User: A tryptophan on a strand of an Actinomycetes acylphosphatase lies amid the site this nanobody is modelled against. What surrounds it?
Target: MADRLTAYVHGLVQGVGFRWWVRGEAVELDLTGSATNLPDGRVCVVAEGSGDHLEELLHRLQEKRTSHRRPGRVDRVAFKWSPAKGERGFSVE
Starting nanobody: EVQLVESGGGLVQAGESLRLSCAASGSIASYYRIGWYRQPPGKQREGVAAIYNNDNKGYAESVKGRFAISKANAKNTVYLQMNSLRPEDTAVYYCKVFSPGGRYWGQGTQVTVSS

Here is the predicted structure of the unmutated complex.
Amino acid sequence: MADRLTAYVHGLVQGVGFRWWVRGEAVELDLTGSATNLPDGRVCVVAEGSGDHLEELLHRLQEKRTSHRRPGRVDRVAFKWSPAKGERGFSVE
Amino acid sequence: EVQLVESGGGLVQAGESLRLSCAASGSIASYYRIGWYRQPPGKQREGVAAIYNNDNKGYAESVKGRFAISKANAKNTVYLQMNSLRPEDTAVYYCKVFSPGGRYWGQGTQVTVSS
């Protein structure tokens, strides 16, 4: 069974390599989806795959002090869970 | 601090139905994801059904049309209605709640479907 995680990441997350880092973590965790810069300075992360791997990605996004070399600074993560929609690959947008 | 107790498992014949219940010791009105998982003999635990906090539900392809997840907030209980059971549905069934308070697993209830 696949789930969908949508996370809105606030902080110093644009122009610092954050979306490419998200892609690297997602590929390691066998997740599909996208990481997208939003006009207001947030990054929108959409990820699909197993619930356990999605929970790990969410944990990595939420860490105050990264254990996975996350670039920039994450101040807050707002997120929701939903049914998977069939994302393929992982794009940086 | 939220305890989950599954019940309703048992031995049934193929084609029959069971309803599982998962009673929570605290409120389940505020949650990110509530789900049912199962672990077949000798296999990894797999997701079966989930309720998301936007009223949407998700199912594994192998159970779509046969299983239905629901919850009753007033009773702090999550249900799994399992219809048209097959031998391959044999597993220990677990409920899981992911909430602002943390991640909680039940102890599991055995479902055995004989042919």

Expert: Numbering sequentially rather than by an antibody scheme, that is the target's Trp81, with Asp3, Phe79 and Pro83 nearby and Asp52, Glu55 and Leu58 in helices. Every structure and outcome here is computed, with no laboratory measurement.

User: The first variant has leucine in place of Arg33, phenylalanine in place of Tyr52, valine in place of Asn56 and leucine in place of Lys57. The binder's Arg33 salt-bridges target Asp3, its Tyr52 hydrogen-bonds to it, and both lie against Trp81; the other two border Pro83. Is it expected to attach better?

Expert: No, it is predicted to attach far less well, with no reliable pose. Asp3 loses both polar partners, which may leave its charge uncompensated.

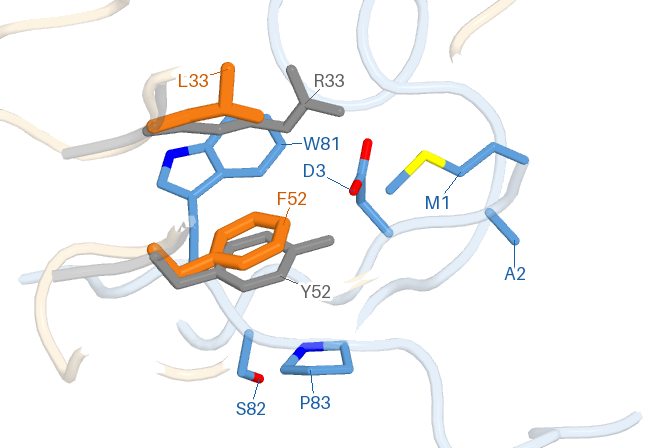
Leucine in place of Arg33 and phenylalanine in place of Tyr52, overlaid on the earlier pose near Asp3 and Trp81, with old side chains gray, new orange and target blue. Each close-up shows one of several predicted models, with close polar atoms joined by dashes; the text follows the consensus of the predictions, so the two can differ.

User: Should I avoid asparagine in place of both Tyr32 and Tyr52, phenylalanine in place of Arg33 and isoleucine in place of Phe98? Tyr32 rests on target Phe79, and Phe98 on Leu58 and Trp81.

Expert: Yes, predicted binding drops sharply, and the placement is uncertain. Losing three rings and Arg33's charge probably disrupts too much.

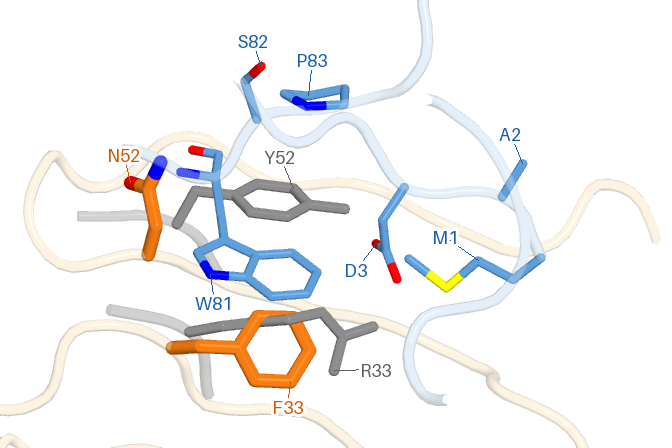
Asparagine in place of Tyr52 and phenylalanine in place of Arg33, overlaid near Asp3 and Trp81.

User: Is the binder predicted to be stronger with tryptophan in place of Tyr32, serine in place of Tyr52, glutamine in place of Asn53 and valine in place of Tyr59? The last two only graze target Trp81 and Met1, respectively.

Expert: No, it is computed to be much weaker, without a dependable pose. Serine keeps a hydroxyl but probably cannot reach Asp3 or cover Trp81, Ser82 and Pro83 as Tyr52 does.

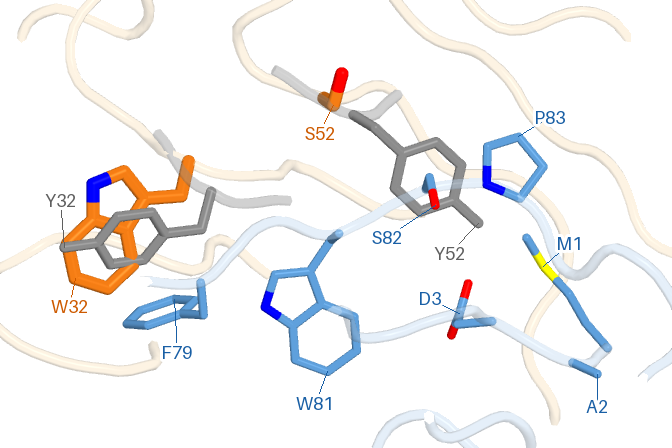
Serine in place of Tyr52 and tryptophan in place of Tyr32, overlaid near Asp3, Phe79 and Trp81.

User: Are glutamate in place of Ala29 and isoleucine in place of Arg103 bad news? Ala29 has no lasting contact; Arg103, in CDR3, salt-bridges target Glu55.

Expert: No, the prediction is good news, and this becomes the best design so far. Ile103 lies against Glu55, while Glu29 stays clear of the target. The binder's Lys96 pairs with Glu55 too, so arginine may be redundant, though neither replacement is tested alone.

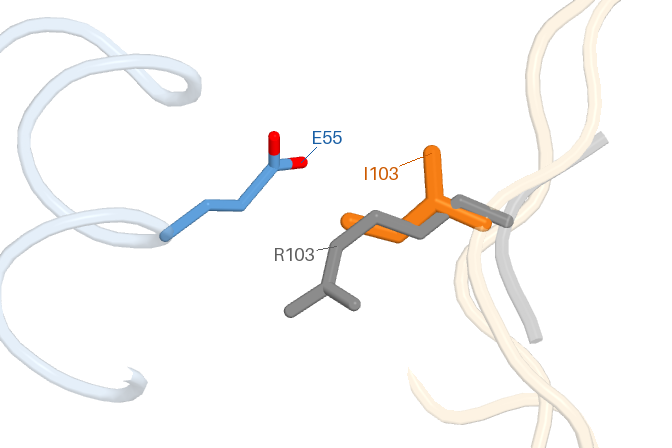
Isoleucine in place of Arg103, beside target Glu55.

User: Building on that, would phenylalanine in place of Tyr32, tryptophan in place of Tyr52, glycine in place of Asn56 and glutamate in place of Phe98 hurt? Phe98 now touches target Glu55 as well.

Expert: Yes, they are predicted to hurt badly, leaving no trustworthy pose. Glutamate would put negative charge near Glu55 and hydrophobic Leu58, plausibly a poor match.

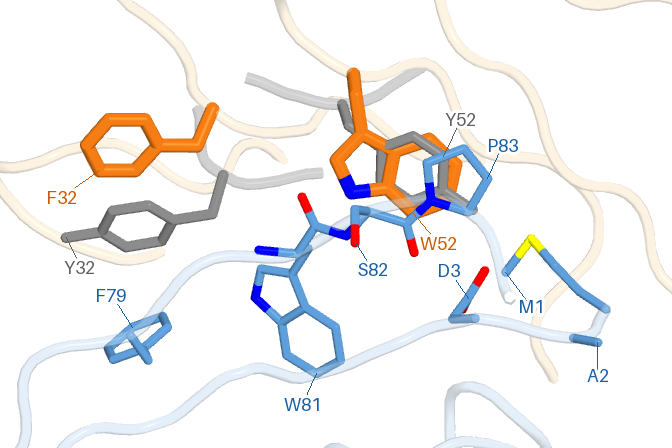
Tryptophan in place of Tyr52 and phenylalanine in place of Tyr32, near Asp3, Phe79 and Trp81.

User: Is it predicted to bind better with glycine in place of the binder's Asp55, which lacks a steady partner, and tyrosine in place of Phe98?

Expert: No, modelled binding is worse. Tyr98 keeps target Glu55, Leu58 and Trp81, and Gly55 gains nothing, so the contacts offer no explanation.

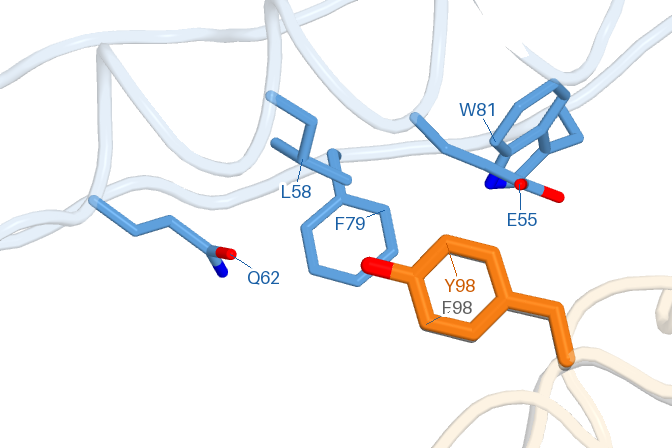
Tyrosine in place of Phe98, among target Glu55, Leu58 and Trp81.

User: Is it modelled to attach better if tyrosine in place of Phe98 comes instead with serine in place of Asn53, currently without a stable contact?

Expert: No, it is expected to attach less well. Ser53 finds no partner, and Tyr98 keeps target Glu55 and Trp81 but loses Leu58. Whether that loss matters is unclear.

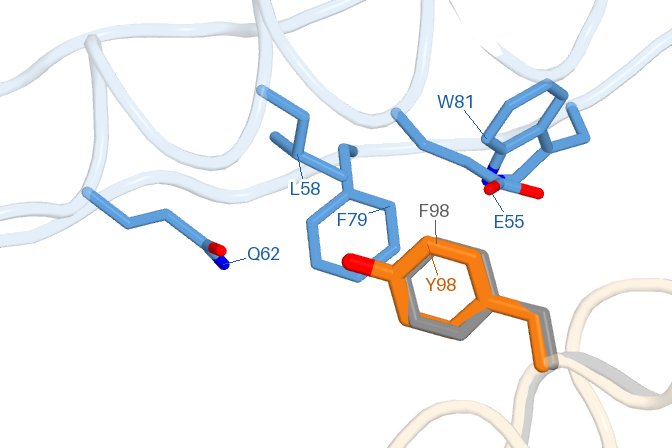
Tyrosine in place of Phe98, with target Glu55, Leu58 and Trp81.

User: Should I avoid tyrosine in place of Arg33 with leucine in place of Ala50, Tyr52 and Phe98? Ala50 merely brushes target Met1 and Asp3.

Expert: Yes, computed binding falls steeply and no clear pose emerges. Asp3 again loses its salt bridge and hydrogen bond, and leucines may cover Trp81 less well than rings.

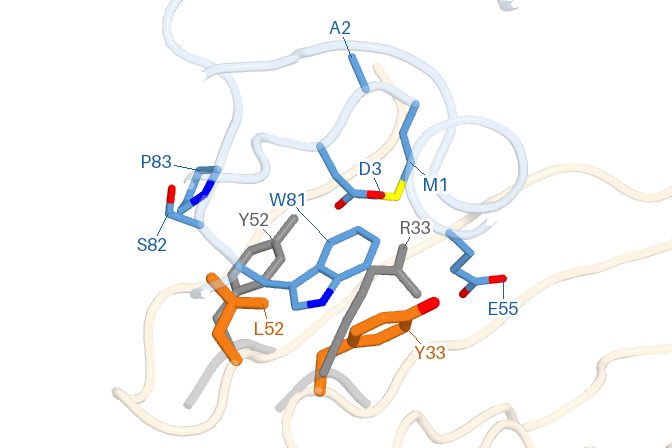
Leucine in place of Tyr52 and tyrosine in place of Arg33, overlaid near Asp3 and Trp81.

User: Take phenylalanine in place of Tyr31, serine in place of Asn53, aspartate in place of Asn54 and tyrosine in place of Phe98. Only Phe98 steadily touches the target. Is this variant expected to be stronger?

Expert: Yes, it is predicted to be stronger and becomes the best design so far. Asp54, in CDR2, forms a salt bridge with target Lys80. Tyr98 sits on Leu58 and Trp81, and Arg33 regains packing against Asp3. Ser53 and Tyr98 fared worse as a pair, so the gain presumably needs Asp54 or Phe31; the new charge pair points toward Asp54, since Phe31 makes no steady contact.

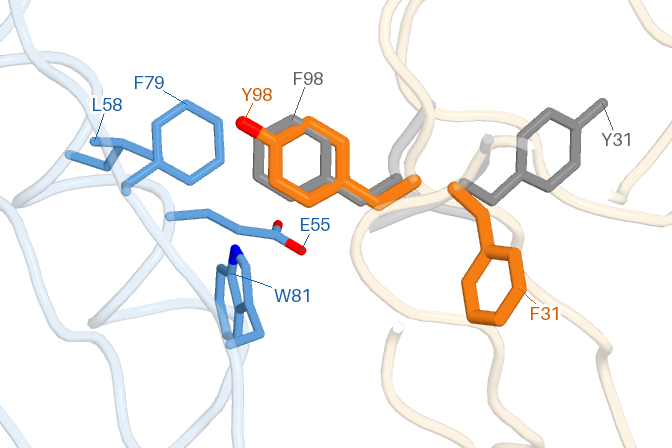
Tyrosine in place of Phe98 and phenylalanine in place of Tyr31, with target Leu58, Phe79 and Trp81.

User: From there, are phenylalanine in place of Tyr32, threonine in place of Tyr52, proline in place of Ser53 and valine in place of Ile103 bad news? Ser53 has no partner; Ile103 still meets target Glu55.

Expert: Yes, very bad news in the prediction, with no convincing pose. Threonine lacks tyrosine's reach, and proline may distort CDR2.

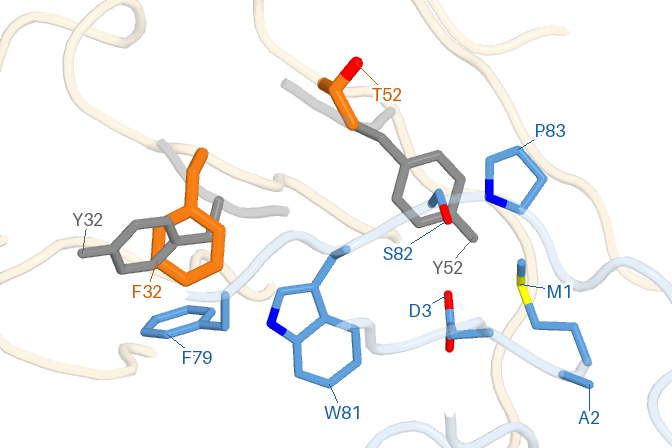
Threonine in place of Tyr52 and phenylalanine in place of Tyr32, overlaid near Asp3, Phe79 and Trp81.

User: Would lysine in place of Tyr52 and serine in place of Lys96 hurt? These currently engage target Asp3 and Glu55, respectively.

Expert: Yes, severely, by the prediction, and the pose is unresolved. Lysine could pair with Asp3 but offers no flat ring, while serine cannot balance Glu55's charge. Either might be responsible.

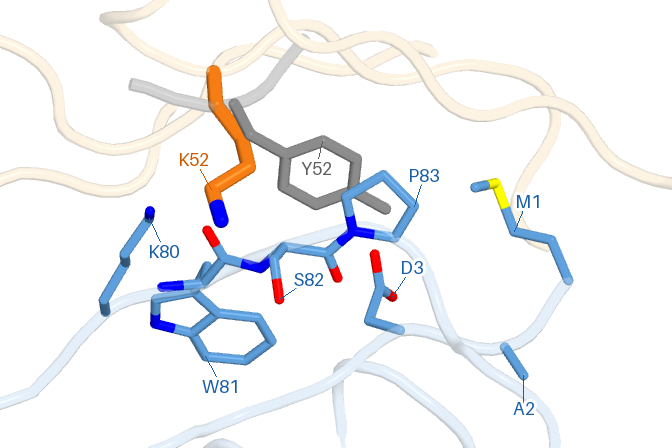
Lysine in place of Tyr52, overlaid near Asp3, Trp81 and Pro83.

User: Is it expected to bind better with glutamate in place of Tyr32, lysine in place of Arg33, tyrosine in place of Lys57 and arginine in place of Lys96? The originals meet target Phe79, Asp3, Pro83 (faintly) and Glu55, respectively.

Expert: No, predicted binding is far worse. Lys33 keeps the Asp3 salt bridge, and Arg96 bridges target Asp52 and Glu55. But Glu32 trades Phe79 for Trp81, and Tyr98 leaves Leu58, suggesting that charge pairs cannot make up for lost hydrophobic packing.

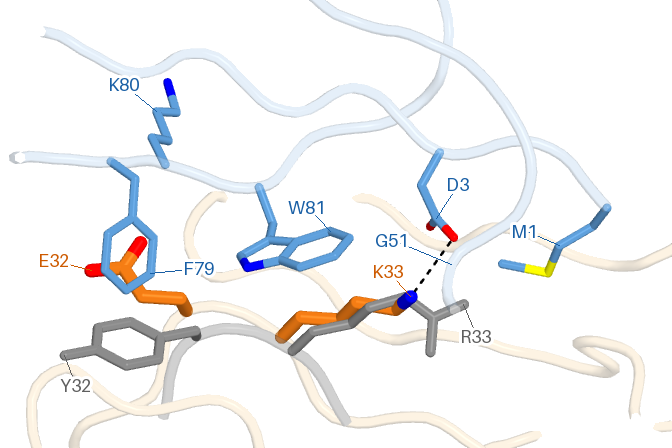
Lysine in place of Arg33 and glutamate in place of Tyr32, near Asp3, Phe79 and Trp81.

User: Is it predicted to attach better with glutamine in place of Tyr32, on target Phe79, and tryptophan in place of Tyr59, skimming Met1?

Expert: No, it is modelled to attach far less well. Trp59 still skims Met1. Gln32 touches Phe79 and Trp81 and hydrogen-bonds to Phe79's backbone, while Tyr98 gains a hydrogen bond to Glu55 but loses Leu58. The added polar bonds apparently do not repay the lost ring and packing.

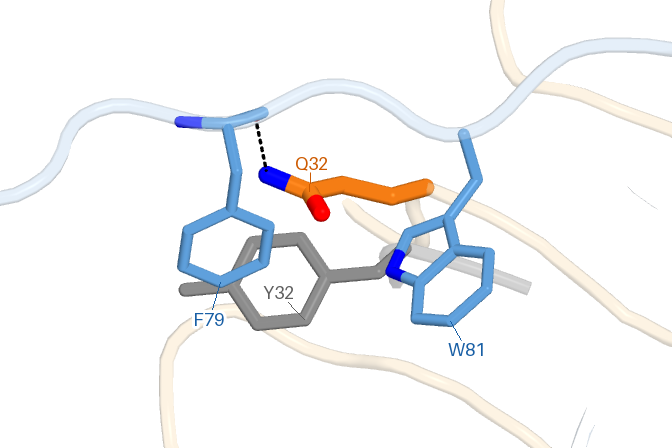
Glutamine in place of Tyr32, beside target Phe79 and Trp81.

User: Should I avoid phenylalanine in place of Arg33, leucine in place of Tyr52, glutamate in place of Asp54 and arginine in place of Ile103? The first two hold target Asp3, the others Lys80 and Glu55.

Expert: Yes, predicted binding plunges, and the binder sits differently. Phe33 moves onto target Glu55, Leu58 and Trp81, and Leu52 onto Leu58, Gln62 and Phe79. Arg103 bridges Asp52 and Glu55, while Glu54 has no steady partner. Losing the Asp3 anchor may permit the shift.

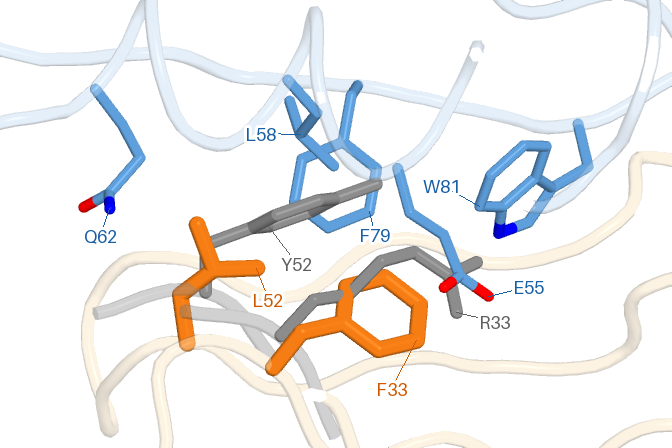
Leucine in place of Tyr52 and phenylalanine in place of Arg33, with the old binder overlaid on the new pose near Leu58, Phe79 and Trp81.

User: Is it computed to be stronger with lysine in place of Tyr32, tryptophan in place of Asp54, glycine in place of Tyr59 and phenylalanine in place of Tyr98? The originals contact target Phe79, Lys80, Met1 (lightly) and Leu58 with Trp81, respectively.

Expert: No, it is predicted to be much weaker, with no settled pose. Phe98 works in earlier designs, so losing the ring at 32 or the Lys80 pairing seems a likelier cause.

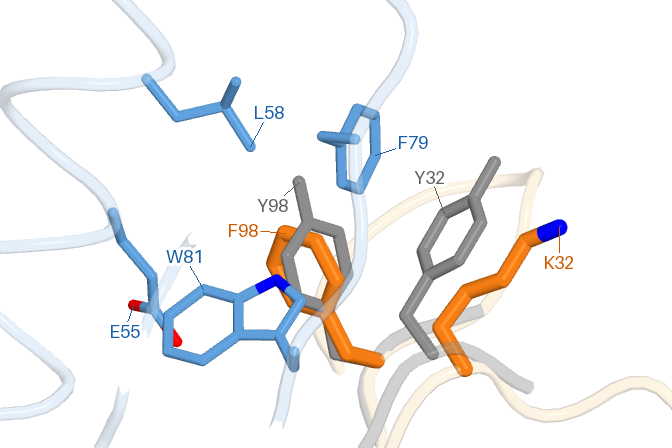
Phenylalanine in place of Tyr98 and lysine in place of Tyr32, overlaid near Leu58, Phe79 and Trp81.

User: Are valine in place of Arg33, phenylalanine in place of Tyr52, leucine in place of Tyr59 and glutamine in place of Tyr98 bad news? All but Tyr59 lean on target Trp81.

Expert: Yes, predicted binding is far poorer, and no credible pose appears. Stripping Asp3's polar partners and one of the rings against Trp81 probably contributes.

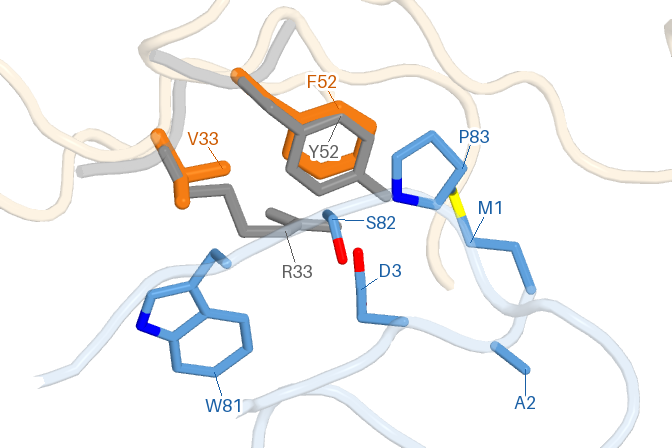
Phenylalanine in place of Tyr52 and valine in place of Arg33, overlaid near Asp3 and Trp81.

User: Which design is best overall, and what does this target want?

Expert: The one carrying Glu29, Phe31, Ser53, Asp54, Tyr98 and Ile103. It is predicted to bind far better than the start, with a confidently modelled interface.
Final nanobody: EVQLVESGGGLVQAGESLRLSCAASGSIESFYRIGWYRQPPGKQREGVAAIYSDDNKGYAESVKGRFAISKANAKNTVYLQMNSLRPEDTAVYYCKVYSPGGIYWGQGTQVTVSS

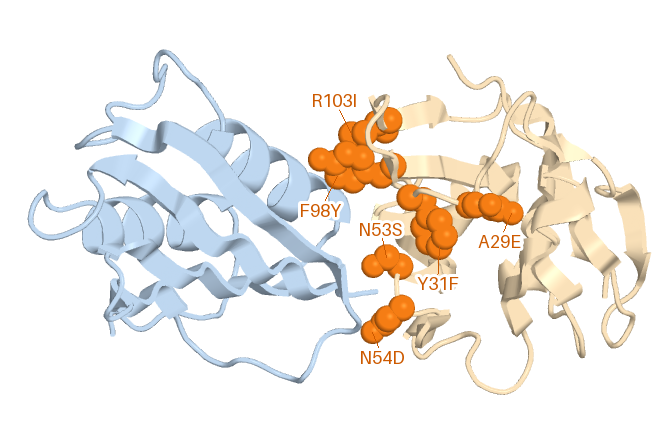
The final complex, with target pale blue, binder pale orange and side chains differing from the start as orange spheres.

The predictions favor aromatic rings around the target's Trp81: the binder's Tyr32 on Phe79, Tyr52 along Trp81 to Pro83, and tyrosine or phenylalanine at 98 against Leu58 and Trp81. They also favor matched polar partners: Arg33 and Tyr52's hydroxyl for target Asp3, Lys96 for Glu55 and probably Asp54 for Lys80. Position 103 need not be charged.

They disfavor replacing Tyr32, Arg33 or Tyr52, removing the ring at 98, or trading hydrophobic packing for extra polar bonds. Every variant changes several residues at once, so each position's role remains an inference.